Target, a putative zinc-binding protein from Colwelliaceae: MKNNKPLVFSCSGCSHLATMANDIALTLDSDGIAEMSCISWLMAASDEKIKAKCLGRKVILIEGCGDSCSQDCLIKAGVNIDAHFNISDLGFIARSASDGSLQENSIAMAHVYAELSRLGLSTT

Starting antibody Fv, numbered sequentially along each chain (H: heavy, L: light; target residues have no prefix): VH: QVQLQQSGAELMNPGASVKISCKSTGYSINDTPFEWVKQRPGHGLEWMGEIMLMFGYTNHNEKFKGKAIFTADASSNTAYMELSSLTSEDSAVYYCARVINEDGKPKFYWGQGTLVTVSA VL: DVLMTQTPLSLPVSLGDQASISCRSSQTFKKSNRSYLLEWYLQKPGQSPKLLIYKVSTRFSGVPDRVSGSGSGTDFTLKISRVEAEDLGVYYCFQTYVLRGTFGGGTKLEIK

Computed backbone of the complex, before any changes:
Amino acid sequence: MKNNKPLVFSCSGCSHLATMANDIALTLDSDGIAEMSCISWLMAASDEKIKAKCLGRKVILIEGCGDSCSQDCLIKAGVNIDAHFNISDLGFIARSASDGSLQENSIAMAHVYAELSRLGLSTT
Amino acid sequence: QVQLQQSGAELMNPGASVKISCKSTGYSINDTPFEWVKQRPGHGLEWMGEIMLMFGYTNHNEKFKGKAIFTADASSNTAYMELSSLTSEDSAVYYCARVINEDGKPKFYWGQGTLVTVSA
Amino acid sequence: DVLMTQTPLSLPVSLGDQASISCRSSQTFKKSNRSYLLEWYLQKPGQSPKLLIYKVSTRFSGVPDRVSGSGSGTDFTLKISRVEAEDLGVYYCFQTYVLRGTFGGGTKLEIK
């Protein structure tokens, strides 16, 4: 009962946008808003395991690029995605992971937190 | 239980500055944005921008960059908007608003509005 | 910035009529498997706006089921199946999908 937090999945890529997506997912977990599931688990798990893990849970997906492999895995397993964020939609240009910006990271964090509130997916 | 209480009406001279407050009770200001909305008499609603203290984040409608400054004070649970170089175009009601998630549903809260009148 | 165009600007009705208000965006909101962050507000004279609909079609608590929202892509619609006196006022659509929020220009629902 008390563990009704949303599940959050992030992008598996290596760009700084993928790193930002992963950082946001970790922050949501650390703040108790969501439970982060391992990216490597999602890519390796069977459709049946993915569906079982998501059963009865809200699902948040945060991706860092135009690639949709995490989305495709969830859809293939028949999982509804309750909130889907792609960090590239914020107008950031994809660069190497070492080129990350604290300012870009702060903007992306605030955007995700604000939209989750409007979607009713942040814990209070 | 959550309430947004705004400061009272202001009558201002052209060229002056005014600071409007929006005190939130019943819920911390840190983890959701405070939205600011302008409405001139006889006109529609206009989104001005937002502040989220948790990430040191502000965002402006481009029209209001250089006109409005958003700040917040976590200890008093109050958000502020300062308008500078006032003109008659700034005469309006200004609203603060926020969205808080309660039991898996968003709750939308609006302040009562603050009338700013800039004398001709 | 996303522009939101509301039509009509004024909608005179008789009580009991159906009312339909359109909101069109300058950018497509369509994302695969994603919620649209489009809301509808009602503002009565001298009052703060009140939320009616969020996520395009989800009614806020206390909003009667005669009020409904629909749409996708660039076109969104608010409908009131049987207008009552409490429905009169100015309706606004609002989007926050692309980082910065934008209101439509408003539609005044009024009695003929």
């Amino acid at each position: 009962m008390k563990n009704n937090k949303p599940l959050v999945f992030s992008c598996s890529g290596c760009s700084h946008l993928a790193t930002m997506a992963n950082d946001i997912a970790l922050t949501l977990d650390s703040d108790g808003i969501a439970e982060m599931s391992c990216i490597s688990w999602l890519m390796a798990a069977s459709d049946e395991k993915i569906k079982a893990k998501c059963l009865g849970r809200k699902v948040i997906l945060i991706e860092g690029c135009g690639d949709s492999c995490s989305q495709d895995c969830l859809i293939k397993a028949g999982v509804n995605i309750d909130a889907h964020f792609n960090i590239s939609d914020l107008g950031f240009i994809a660069r190497s992971a070492s080129d990350g910006s604290l300012q870009e990271n702060s903007i992306a964090m605030a955007h995700v937190y604000a939209e989750l509130s409007r979607l009713g997916l942040s814990t209070t | 239980q959550v309430q947004l209480q705004q400061s009272g009406a202001e009558l201002m001279n052209p060229g002056a500055s005014v600071k409007i407050s929006c005190k939130s009770t019943g819920y911390s200001i840190n983890d959701t944005p405070f939205e600011w909305v302008k409405q001139r008499p006889g006109h529609g609603l206009e989104w001005m921008g937002e502040i989220m203290l948790m990430f040191g984040y502000t965002n402006h409608n481009e029209k209001f960059k250089g006109k409005a400054i958003f700040t917040a004070d976590a200890s008093s649970n109050t958000a502020y908007m300062e308008l500078s170089s006032l003109t008659s175009e700034d005469s309006a009601v200004y609203y603060c608003a926020r969205v808080i998630n309660e039991d898996g549903k968003p709750k939308f809260y609006w302040g009562q509005g603050t009338l700013v009148t800039v004398s001709a | 910035d996303v522009l939101m165009t509301q039509t009509p600007l004024s909608l005179p009705v008789s009580l009991g009529d159906q009312a339909s208000i359109s909101c069109r965006s300058s950018q497509t909101f369509k994302k695969s498997n994603r919620s649209y962050l489009l809301e509808w507000y009602l503002q009565k004279p001298g009052q703060s706006p009140k939320l009616l609909i969020y996520k395009v079609s989800t009614r806020f608590s206390g909003v009667p089921d005669r009020v409904s929202g629909s749409g996708s892509g660039t076109d969104f619609t608010l409908k009131i199946s049987r207008v009552e006196a409490e429905d009169l006022g100015v309706y606004y659509c609002f989007q926050t999908y692309v980082l910065r929020g934008t209101f439509g220009g408003g539609t005044k629902l009024e009695i003929k």

Each binding verdict comes from scoring a predicted interface, so structures and outcomes alike are computed, not measured.

## Mutant 1

Problem: With the starting design as the reference, what does threonine in place of H:Val99 do?

Solution: Predicted binding is far weaker. In CDR-H3, valine rests against Ser117 and Arg118. Threonine is similar in shape but polar, so this spot may need a nonpolar group. The mutant cannot be placed reliably on the target, leaving that explanation tentative.

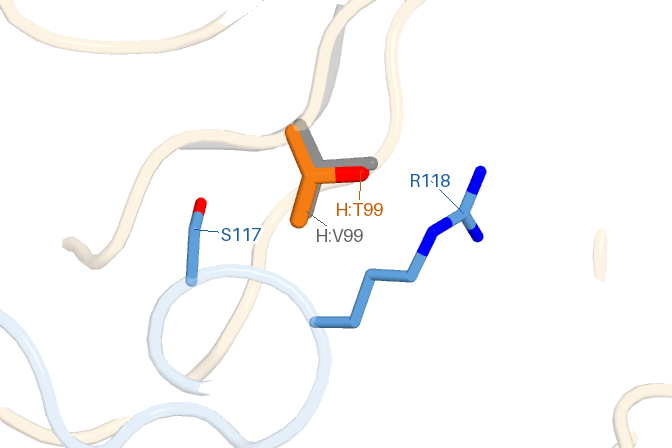
Threonine in place of H:Val99 near Ser117 and Arg118, with the old side chain gray, the new one orange and target residues blue. Here and below, any dashes link polar atoms that lie close in one sampled model; the text goes by what most predictions agree on, which may be fewer bonds.

## Mutant 2

Problem: How does tryptophan in place of H:Phe55 fare?

Solution: The score is about level. Both CDR-H2 rings cover Met109, Ala110 and Tyr113. Tryptophan reaches Thr27 but loses a backbone hydrogen bond to Ser106, perhaps an even trade. Phenylalanine stays.

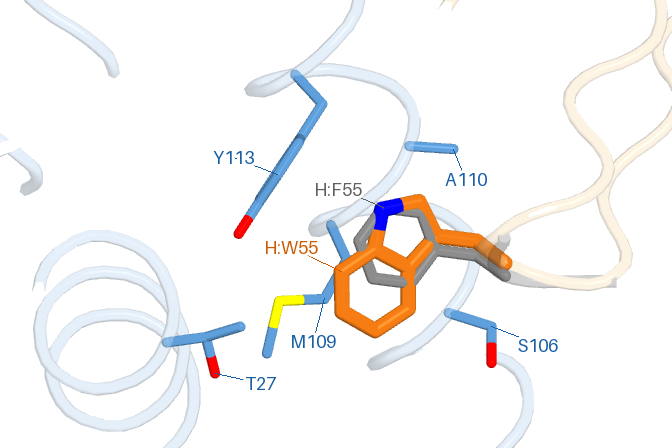
Tryptophan in place of H:Phe55, with Thr27, Ser106, Met109, Ala110 and Tyr113.

## Mutant 3

Problem: What follows from phenylalanine in place of H:Met52?

Solution: The mutant outperforms in silico and becomes the reference. Both CDR-H2 side chains contact Ala110, Tyr113 and Ala114, but a rigid ring probably fits the flat helix surface around the alanines better than flexible methionine. Nearby, H:Val99 trades packing on Ser117 for a backbone hydrogen bond.

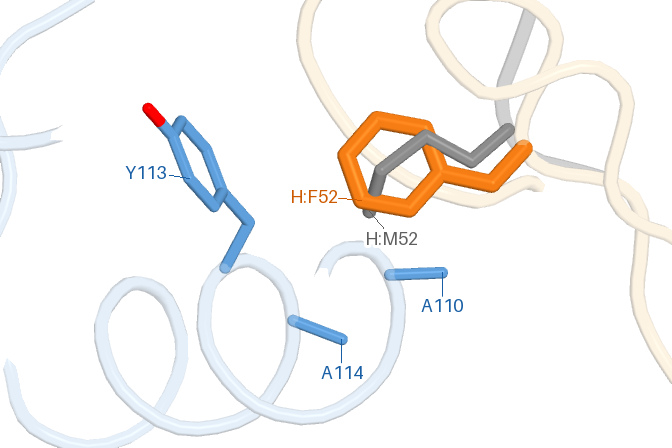
Phenylalanine in place of H:Met52, with Ala110, Tyr113 and Ala114.

## Mutant 4

Problem: Does glycine in place of L:Lys31 matter?

Solution: Predicted affinity is essentially unchanged, and the edit is dropped. This CDR-L1 lysine has no lasting target contact, and glycine only grazes Gln71 and His84, so little seems to be at stake.

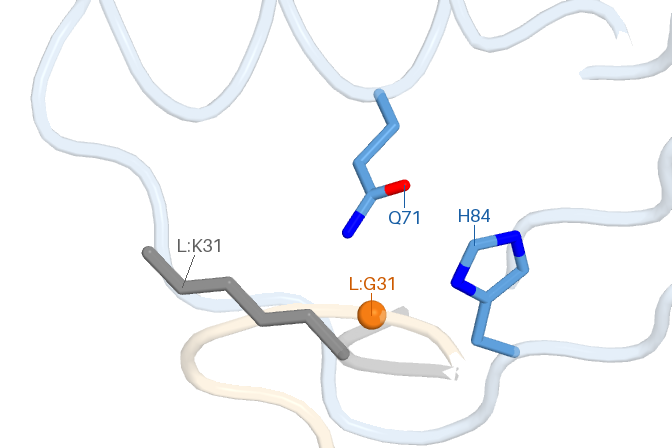
Glycine in place of L:Lys31 near Gln71 and His84, with the old binder laid onto the new pose.

## Mutant 5

Problem: And proline in place of L:Lys30?

Solution: The two designs score about alike, so the reference stands. Lysine forms a salt bridge with Asp89, while proline makes no stable contact. L:Tyr97 gains a hydrogen bond to Asp89, which may compensate.

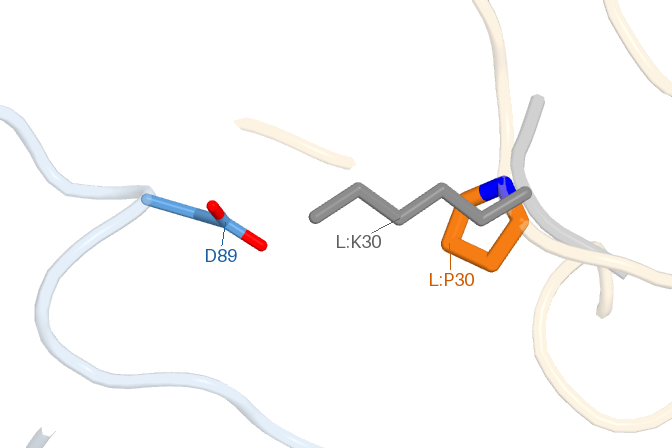
Proline in place of L:Lys30, with Asp89.

## Mutant 6

Problem: What is the effect of glutamate in place of H:Pro106?

Solution: By the model, the mutant is far less likely to bind, and it is discarded. The CDR-H3 proline lies against Arg118 and Gly120. Glutamate forms a salt bridge with Arg118, but H:Glu35 loses its own, and hydrogen bonds from H:Val99 to Ser117 and H:Asn101 to Ser122 disappear. Proline probably holds the loop in shape, and the added acid seems merely to displace an existing partner.

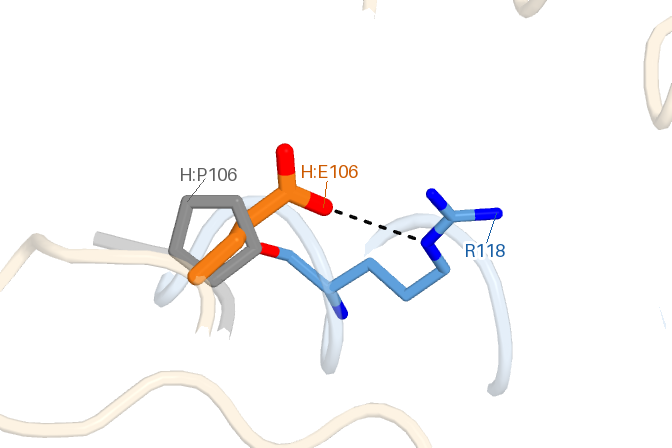
Glutamate in place of H:Pro106 near Arg118, with the old binder laid onto the new pose.

## Mutant 7

Problem: How does isoleucine in place of L:Glu39 compare?

Solution: It is inferior by the score, so glutamate stays. This CDR-L1 acid forms a salt bridge with Arg118, whereas isoleucine has no consistent contact. Depriving the arginine of one countercharge is the likely cost.

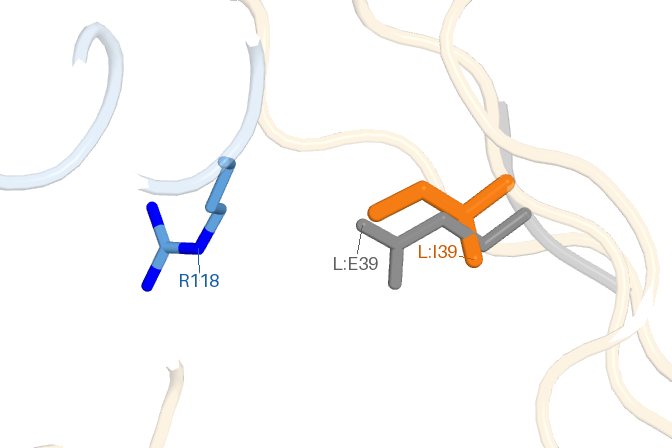
Isoleucine in place of L:Glu39, with Arg118.

## Mutant 8

Problem: What happens with leucine in place of H:Tyr57?

Solution: Predicted binding hardly moves, and tyrosine remains. Its CDR-H2 ring contacts Ile107 and Ala110, while leucine shifts to Ser106 and Ile107. Either side chain apparently supplies enough nonpolar surface.

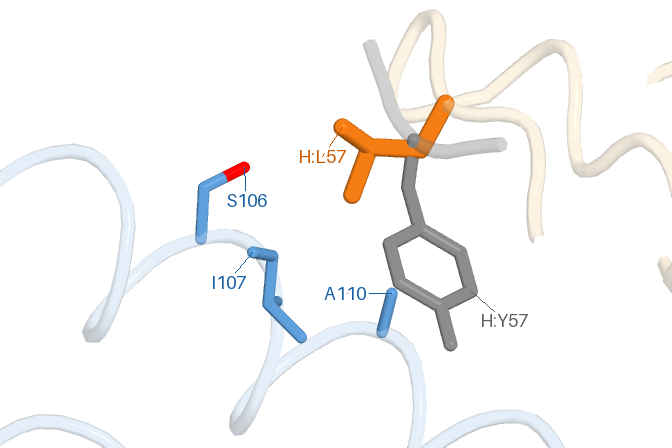
Leucine in place of H:Tyr57, with Ser106, Ile107 and Ala110.

## Mutant 9

Problem: Does asparagine in place of L:Val98 change the prediction?

Solution: The mutant performs much like the reference in silico and is set aside. In CDR-L3, valine only brushes Asp89 and His111. Asparagine settles against Asp89 and hydrogen bonds to its backbone, but that may only repay the cost of shedding water.

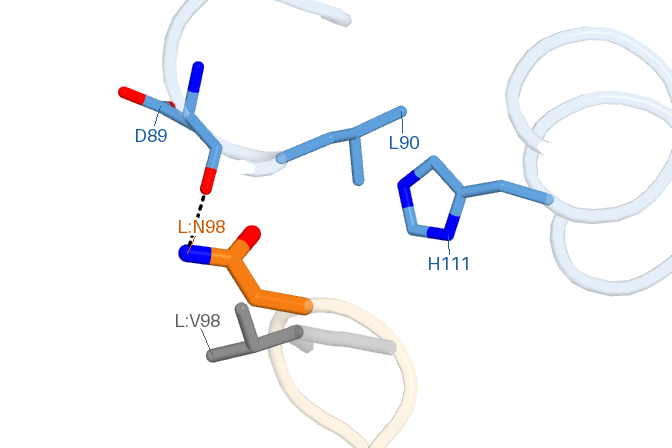
Asparagine in place of L:Val98, with Asp89, Leu90 and His111.

## Mutant 10

Problem: What about asparagine in place of H:Tyr27?

Solution: Predicted affinity is about the same, and the reference holds. The CDR-H1 tyrosine leans on Thr124, which asparagine scarcely reaches. Packing against this last, probably mobile, target residue seems to be worth little.

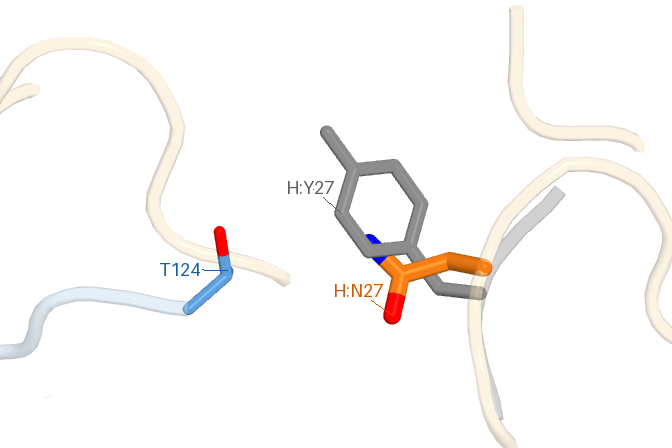
Asparagine in place of H:Tyr27, with Thr124.

## Mutant 11

Problem: Where does arginine in place of L:Tyr54 leave the design?

Solution: It underperforms in silico and is not kept. The framework tyrosine only skims Arg118. The new arginine presses against that residue and hydrogen bonds to its backbone, but brings two positive charges together, and H:Glu35 loses its salt bridge. Repulsion and the lost pairing plausibly outweigh the new bond.

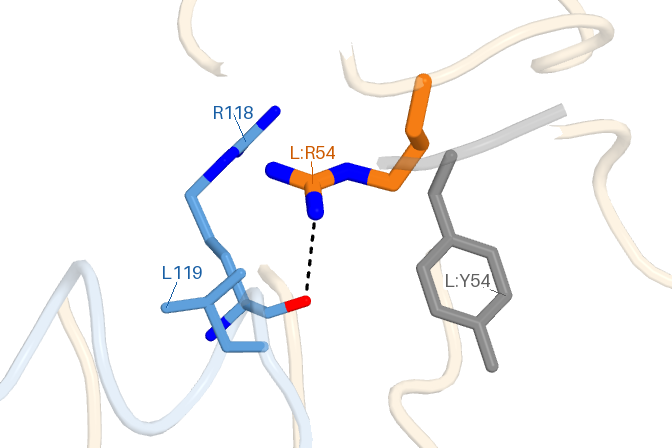
Arginine in place of L:Tyr54, with Arg118 and Leu119.

## Mutant 12

Problem: What does threonine in place of H:Asn101 bring?

Solution: Predicted binding is stronger, making this the new reference. The CDR-H3 asparagine hydrogen bonds to the backbones of Gly120 and Ser122, and through its own backbone to Thr124. Threonine still packs against Gly120 and Ser122, but bonds to the backbones of Ser117 and Ser122, while H:Val99 gives up its bond to Ser117. The short hydroxyl side chain may suit the spot where the helix turns into a loop.

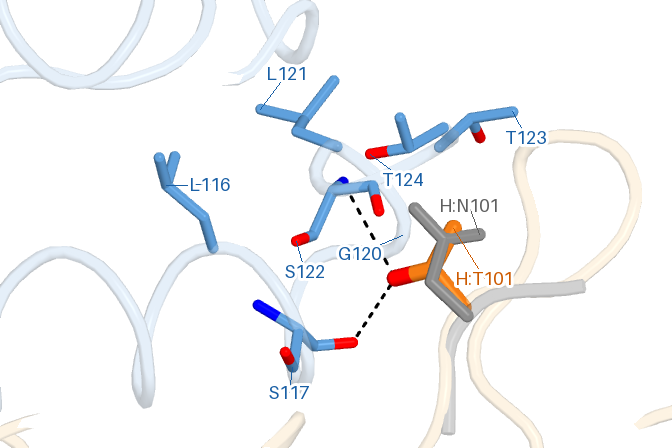
Threonine in place of H:Asn101, with Leu116, Ser117 and Gly120 through Thr124.

## Mutant 13

Problem: How does glutamine in place of L:Leu99 perform?

Solution: By the model, it is about as likely to bind, so leucine stays. The CDR-L3 leucine touches Leu90, Ile107 and His111. Glutamine retains only Leu90, and L:Lys30 loses its salt bridge with Asp89. The contacts do not explain why these losses are tolerated.

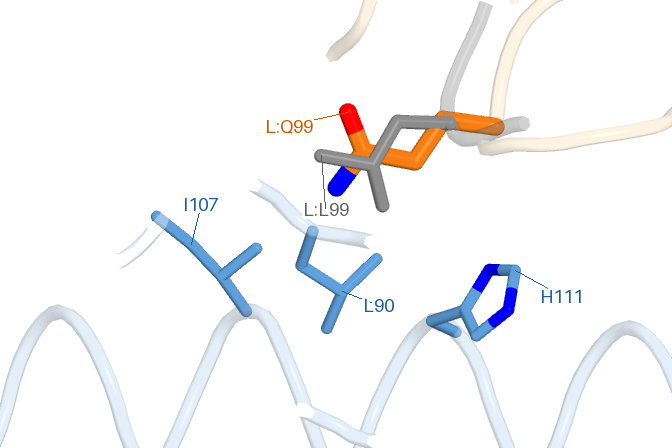
Glutamine in place of L:Leu99, with Leu90, Ile107 and His111.

## Mutant 14

Problem: What results from arginine in place of H:Met54?

Solution: The mutant is superior by the score and takes over as the reference. In CDR-H2, methionine contacts only Tyr113. Arginine preserves that packing and adds a salt bridge with Asp31 on another helix. This pairing probably accounts for the gain, despite the loss of a hydrogen bond between L:Thr96 and Glu115.

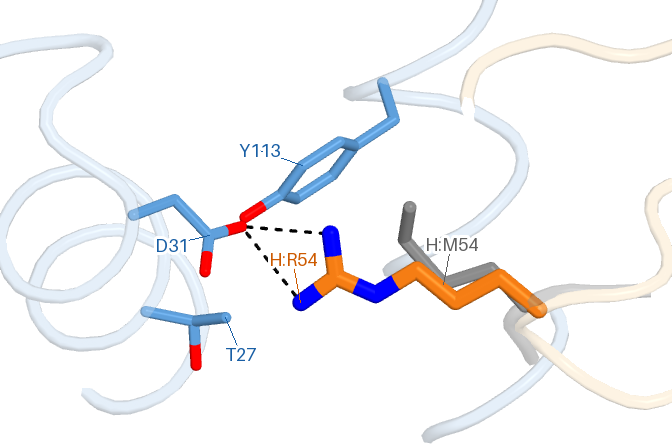
Arginine in place of H:Met54, with Thr27, Asp31 and Tyr113.

## The final design

The best design carries phenylalanine in place of H:Met52, threonine in place of H:Asn101 and arginine in place of H:Met54. Its interface is modelled with confidence, and its predicted affinity is far higher than at the start.

Final sequence: VH: QVQLQQSGAELMNPGASVKISCKSTGYSINDTPFEWVKQRPGHGLEWMGEIFLRFGYTNHNEKFKGKAIFTADASSNTAYMELSSLTSEDSAVYYCARVITEDGKPKFYWGQGTLVTVSA VL: DVLMTQTPLSLPVSLGDQASISCRSSQTFKKSNRSYLLEWYLQKPGQSPKLLIYKVSTRFSGVPDRVSGSGSGTDFTLKISRVEAEDLGVYYCFQTYVLRGTFGGGTKLEIK

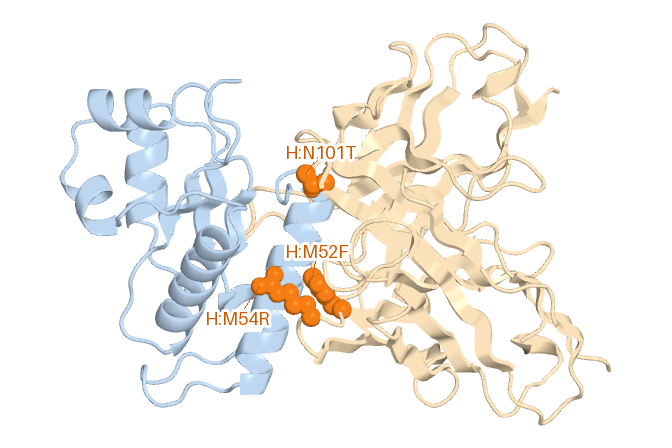
The whole final complex, with the target pale blue, the binder pale orange and side chains that differ from the start as orange spheres.

## What this target wants

The predictions favor acids at H:Glu35 and L:Glu39 to pair with Arg118, with nonpolar H:Val99 and rigid H:Pro106 packed against it. They favor aromatic rings at H:Phe52 and H:Phe55 over the helix face around Ala110 and Tyr113, a long positive side chain at H:Arg54 to reach Asp31, and a small hydrogen bond donor at H:Thr101 for the backbone at the helix end.

The contacts around Asp89, Ile107 and Thr124 tolerate the edits tried but yield no predicted gain. The surroundings of Arg118 are the most sensitive: avoid removing an acid, bringing a positive charge close, introducing polarity at H:Val99 or giving up H:Pro106 for an extra salt bridge.